Design review of a minibinder against Spore-associated protein A

The target was Spore-associated protein A from Streptomycetaceae.

Target sequence: MSRSTNLRRGIAALAVATAATATLALGTGSASAVTGGTYCGATQQVDGDVYAQVCLNVSGYAAQASLHVTNHGSHSITGVAYINHNGSYEATTSCGGMTASDPGSYCSTPWDYIGNGGYAQGQAYLYIDGSYYGRFFSPSEYIG

Starting binder sequence: QERFDEDGPVSLERLIALSARVAHRLNVDMEESPRVLEETRSEVDGMSERAVYESFEEFIRRRQ

All structures and changes in binding described here were computed, not measured.

The first mutant carried A20P in the binder's first helix, where alanine had rested against target V80. The result was a large predicted loss against the starting design, with no reliable placement on the target. Proline lacks a backbone amide hydrogen and probably distorted the helix at the contact.

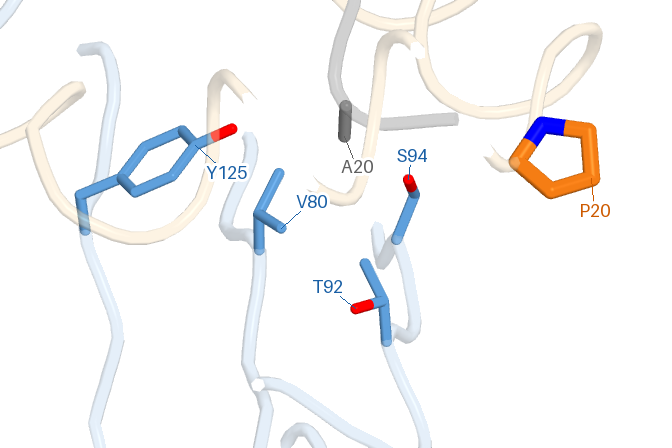
A20P overlaid on the earlier pose near target V80 and T92, with the old side chain gray, the new one orange and target residues blue. In every panel, a dashed line is a polar contact in that particular model; some don't hold up in repeat predictions, and the text doesn't count them.

E31I and P34V changed the second helix, where E31 had formed a salt bridge with target R135 and P34 had sat against target Y125 and Y132. The calculation strongly disfavored the pair and found no convincing bound arrangement. Isoleucine could not keep the charge pairing, and valine may have fitted the tyrosines poorly; either could have been responsible.

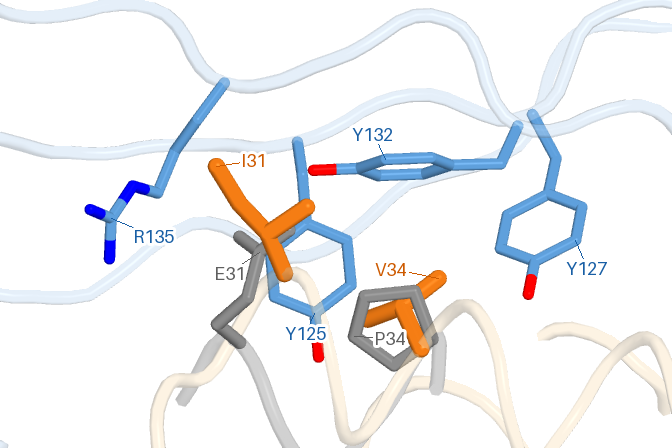
E31I and P34V with target Y125, Y127, Y132 and R135.

D29E lengthened a binder loop residue that had touched target Y89 and paired with target R135. It was predicted to be severely damaging, and its contacts could not be assigned. Since the charge was unchanged, the likely explanation was geometric: one extra methylene may have carried the carboxylate out of position.

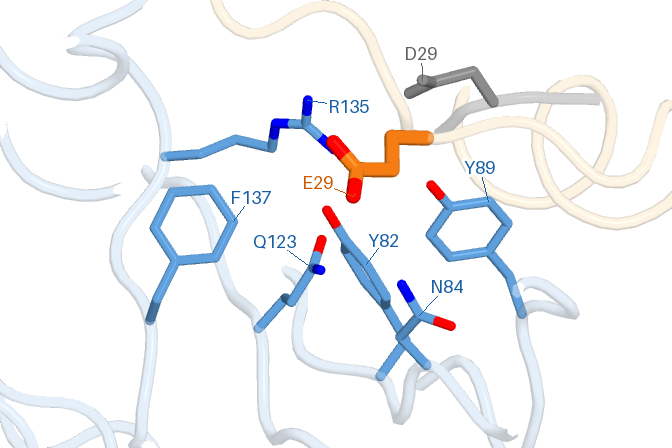
D29E overlaid on the earlier pose near target Y82, Y89 and R135.

A17G and L37P altered one residue in each of the first two helices. A17 had grazed target S94, while L37 had leaned on target Y127. The modelled interface deteriorated sharply, leaving no dependable pose. Both glycine and proline tend to destabilize helices, so damage to the fold was as plausible as loss of the leucine contact.

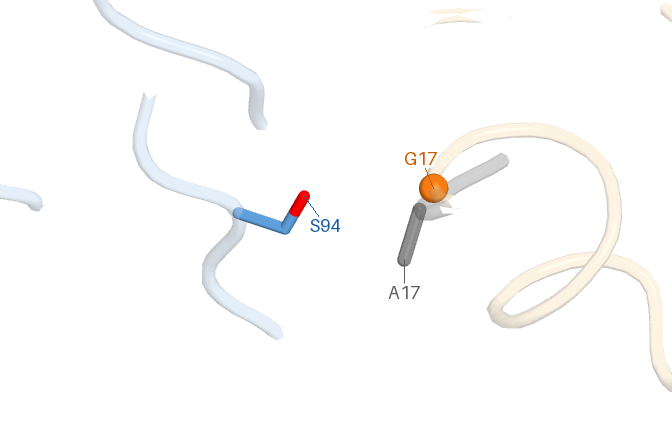
A17G overlaid on the earlier pose beside target S94.

The next mutant combined A20R, D29K and P34I, replacing the alanine on target V80, the aspartate paired with target R135 and the proline on target Y125 and Y132. It was far inferior by the score and could not be placed with confidence. Lysine may have repelled target R135, and arginine may have crowded target V80, but the effects were not separable.

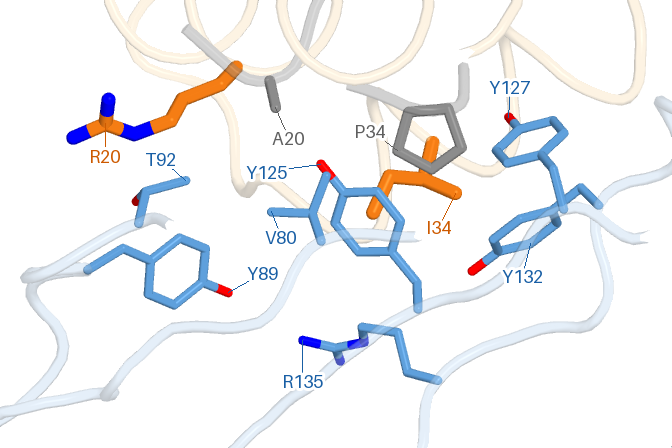
A20R and P34I with target V80, Y125 and Y132.

D7N, in a binder loop, and E58R, in the third helix, replaced two acidic residues that had no lasting contact with the target. Together they gave a predicted gain, and this mutant became the current lead. Neither new residue engaged the target, so contacts did not explain the result. A less negative overall charge may have contributed.

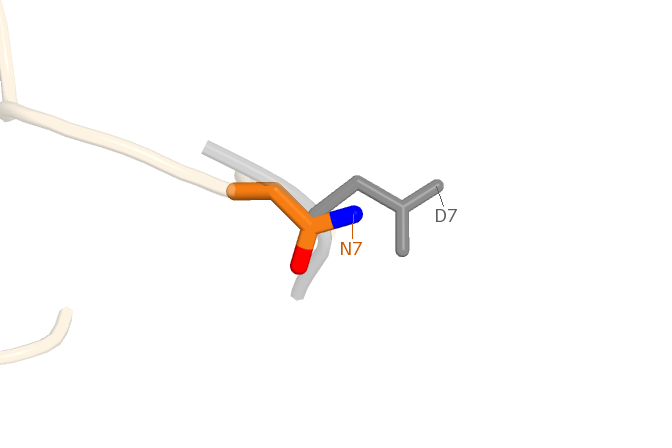
D7N, with no target residue near enough to draw.

E13H replaced a first-helix glutamate that had lain against target G96. The edit was predicted to be tolerated, with essentially no change from the current lead, and was not kept. Histidine touched target T78 and C95 instead, apparently exchanging one modest interaction for another.

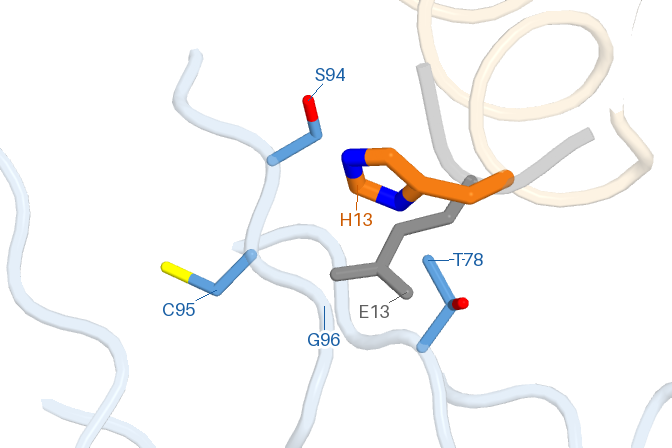
E13H with target T78, S94, C95 and G96.

M30L, P34F and E38W all fell in the second helix. M30 had nestled against target Y82 and Y89, P34 had met target Y125 and Y132, and E38 had no regular partner. A large predicted loss followed, without a trustworthy bound structure. Branching at position 30 or bulk at 34 could have spoiled the fit against the tyrosines.

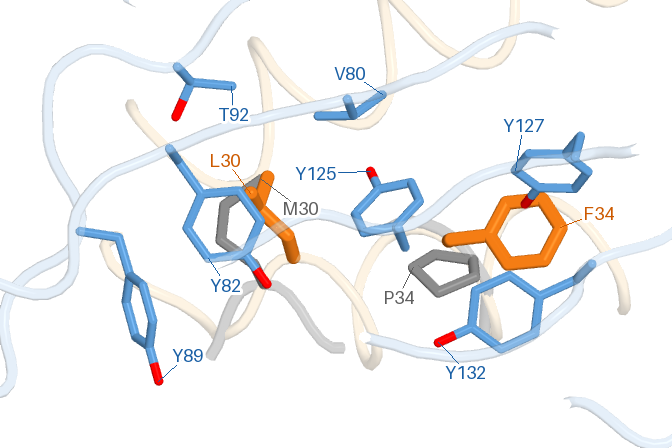
M30L and P34F overlaid on the earlier pose near target Y82, Y89, Y125 and Y132.

S33Q enlarged a second-helix serine that had hydrogen-bonded to target Y125. It was heavily disfavored by the calculation, and no clear binding mode emerged. Glutamine can also form hydrogen bonds, which suggested that its length was the difficulty so close to the tyrosine.

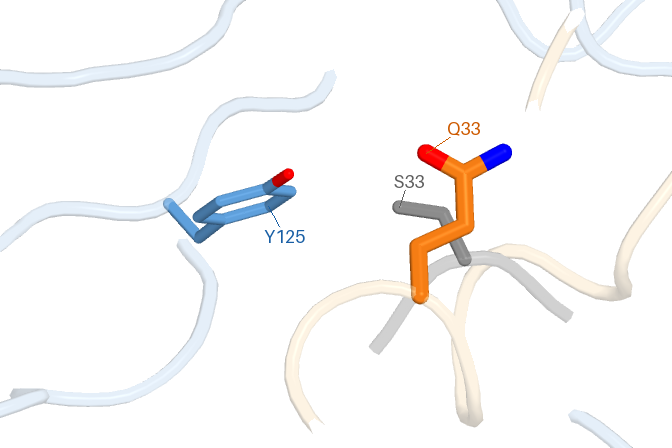
S33Q beside target Y125.

P34D and E38K put an acid in place of the proline on target Y125 and Y132 and reversed a charge that had no steady partner. The pair was predicted to be highly damaging, leaving the binder's position uncertain. Burying a carboxylate against aromatic rings is costly and was a plausible cause, although E38K was not tested alone.

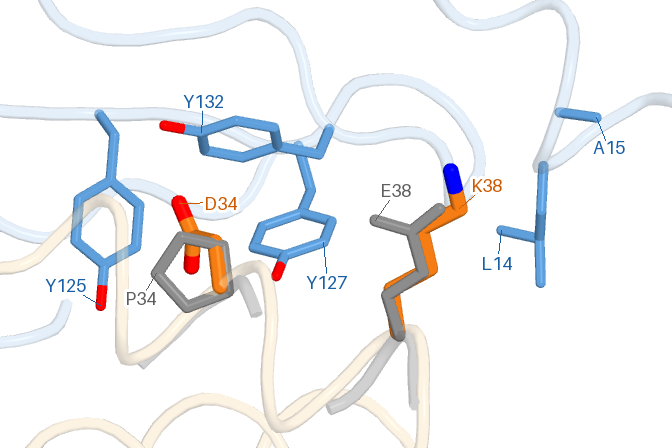
P34D and E38K overlaid on the earlier pose near target Y125, Y127 and Y132.

M30F substituted an aromatic ring for the methionine lying against target Y82 and Y89. The modelled interface deteriorated greatly, and no new contacts could be trusted. Although phenylalanine often packs well with tyrosine, its rigid ring probably could not follow the space occupied by the flexible methionine.

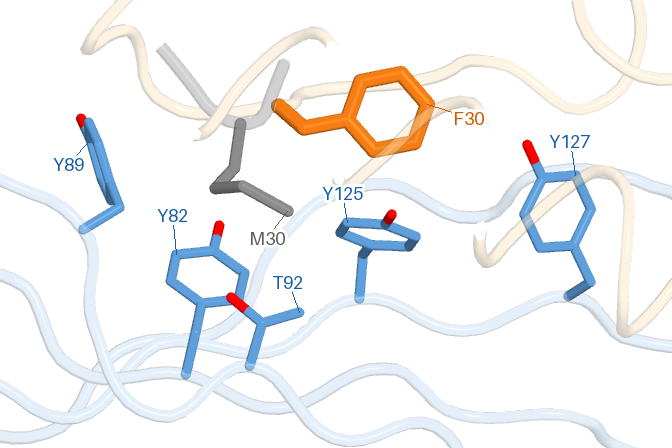
M30F overlaid on the earlier pose near target Y82, Y89 and T92.

E13R, E31L and R41S came together. E13 had touched target G96, E31 had a salt bridge to target R135 and a hydrogen bond to target Y132, and R41, in the second helix, had brushed target G130. By the score, the mutant was far inferior, and it lacked a credible pose. Leucine could make neither polar bond of E31, a likely but unisolated cause.

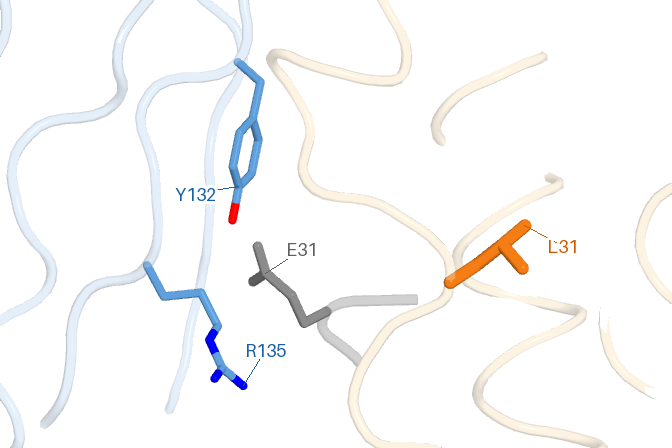
E31L overlaid on the earlier pose near target Y132 and R135.

M30V placed a short, branched side chain where methionine had reached target Y82 and Y89. The predicted loss was large, and the complex was poorly defined. Taken with M30F, this suggested that hydrophobicity alone was insufficient and that the site suited methionine's slender, flexible shape.

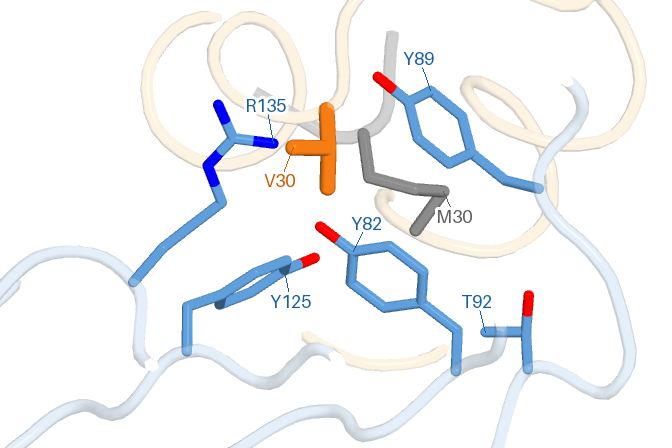
M30V with target Y82, Y89, T92 and Y125.

L12F changed a first-helix residue resting on target G130, while S55A and F59H changed third-helix residues without persistent target contacts. The combination was predicted to be advantageous and became the current lead, retaining D7N and E58R. F12 kept the contact with target G130 and added target Y127, while A55 and H59 stayed unengaged. The added packing may have helped, but so may changes within the binder.

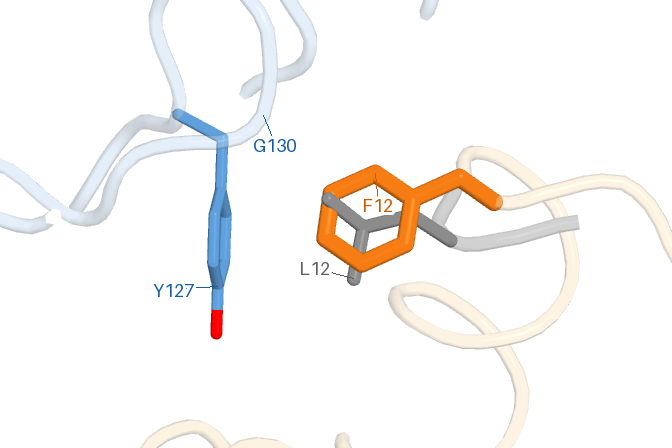
L12F with target Y127 and G130.

I16S and L37I altered two helical residues that had both pressed on target Y127, with I16 also meeting target T78. The calculation disfavored this mutant. Both new residues still touched target Y127, but S16 no longer reached target T78. Binder E13 picked up target T78 and binder P34 picked up target Y127, apparently too little to offset the reduced nonpolar surface.

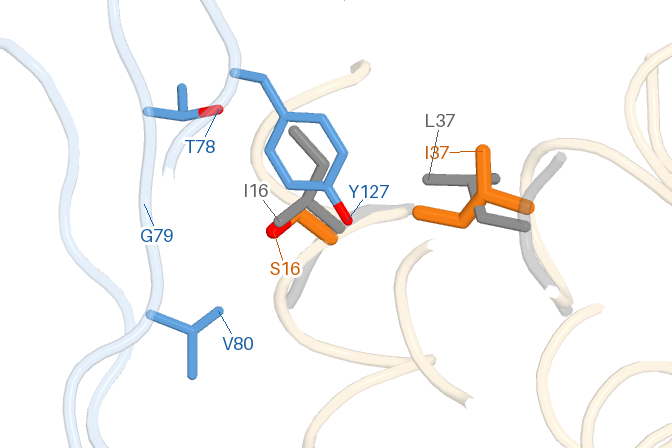
I16S and L37I with target T78, V80 and Y127.

V28F, M30I and S33F spanned the loop and the second helix. V28 had skimmed target Y89, M30 had lain on target Y82 and Y89, and S33 had bonded to target Y125. The outcome was a predicted loss, and the binder shifted. F28 made no steady contact, I30 kept both tyrosines and added packing and a backbone hydrogen bond to target Y125, and F33 met target V80 and Y125. Binder E13 gained target T78, and binder E31 gained target Y89. However, binder I16 left target T78, and binder H24 lost its packing on target E90 and its hydrogen bond to target T92. These first-helix losses may have outweighed the additions.

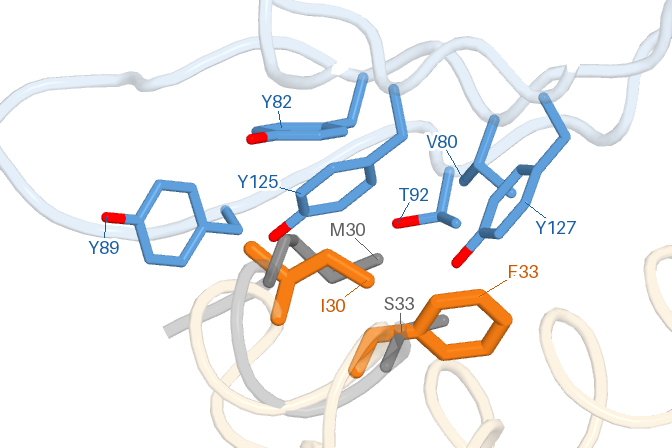
M30I and S33F with target V80, Y82, Y89 and Y125.

S33G removed the side chain that had hydrogen-bonded to target Y125. The modelled interface improved, and the edit was carried into the current lead. Glycine only grazed the tyrosine, so the hydrogen bond appeared dispensable. Given the losses with glutamine and the phenylalanine-containing mutant, room beside target Y125 probably mattered more.

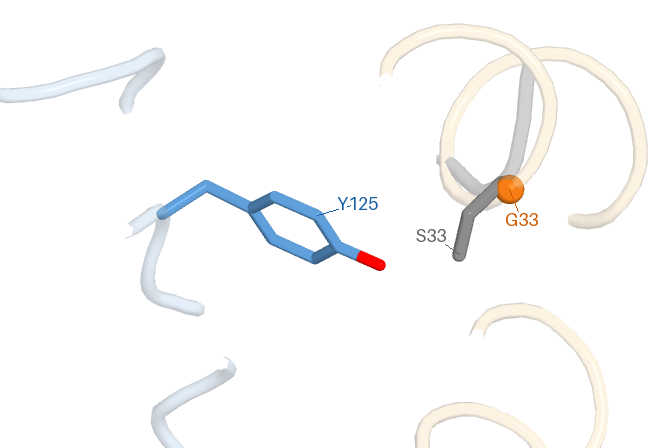
S33G beside target Y125.

F12V shrank the residue that had covered target Y127 and G130. It was about level with the current lead by the score and was not adopted. Valine lost target Y127 and scarcely reached target G130, while binder E13 gained contact with target G96. The ring therefore seemed unnecessary, a caution against crediting L12F alone for the earlier gain.

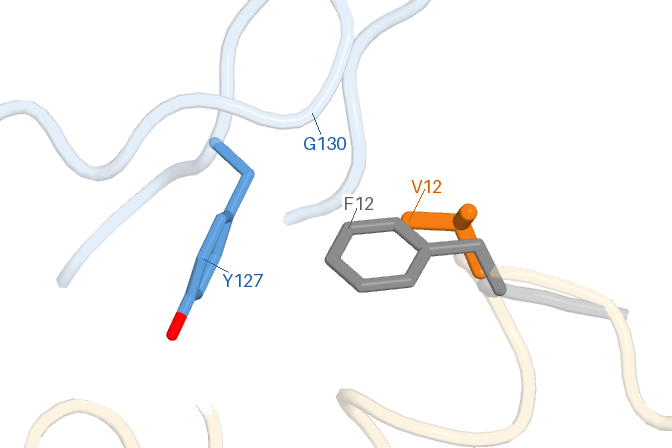
F12V with target Y127 and G130.

The best design carried D7N, L12F, S33G, S55A, E58R and F59H. It showed a large predicted gain over the start, with a confidently modelled interface.

Final binder sequence: QERFDENGPVSFERLIALSARVAHRLNVDMEEGPRVLEETRSEVDGMSERAVYEAFERHIRRRQ

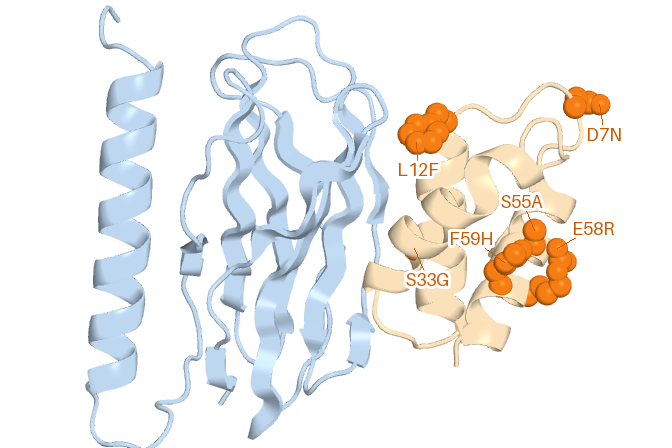
The whole final complex, with the target pale blue, the binder pale orange and side chains that differ from the start as orange spheres.

Overall, the predictions favored two binder helices laying closely fitted nonpolar side chains on the target's tyrosine-rich strands. In the first helix, I16 covered target T78 and Y127, the small A20 met target V80, and H24 lay on target E90 and T92 while bonding to the backbone of target Y89. In the second, the flexible M30 fitted target Y82, Y89 and T92, P34 met target Y125 and Y132, and L37 covered target Y127. The binder's acidic D29 and E31 paired with target R135, E31 also bonded to target Y132, and binder R41 bonded to the backbone of target G130.

Single edits gave the clearest predicted preferences in the binder: aspartate over glutamate at 29, methionine over phenylalanine or valine at 30, glycine over serine or glutamine at 33, and no proline at 20. Every mutant replacing I16, E31, P34 or L37 was disfavored, though always with other edits present. Positions 12 and 13 allowed some variation, and one gain came entirely from outside the interface. The calculations thus favored keeping the acids by target R135, avoiding new helix breakers and adding no bulk against the central tyrosines.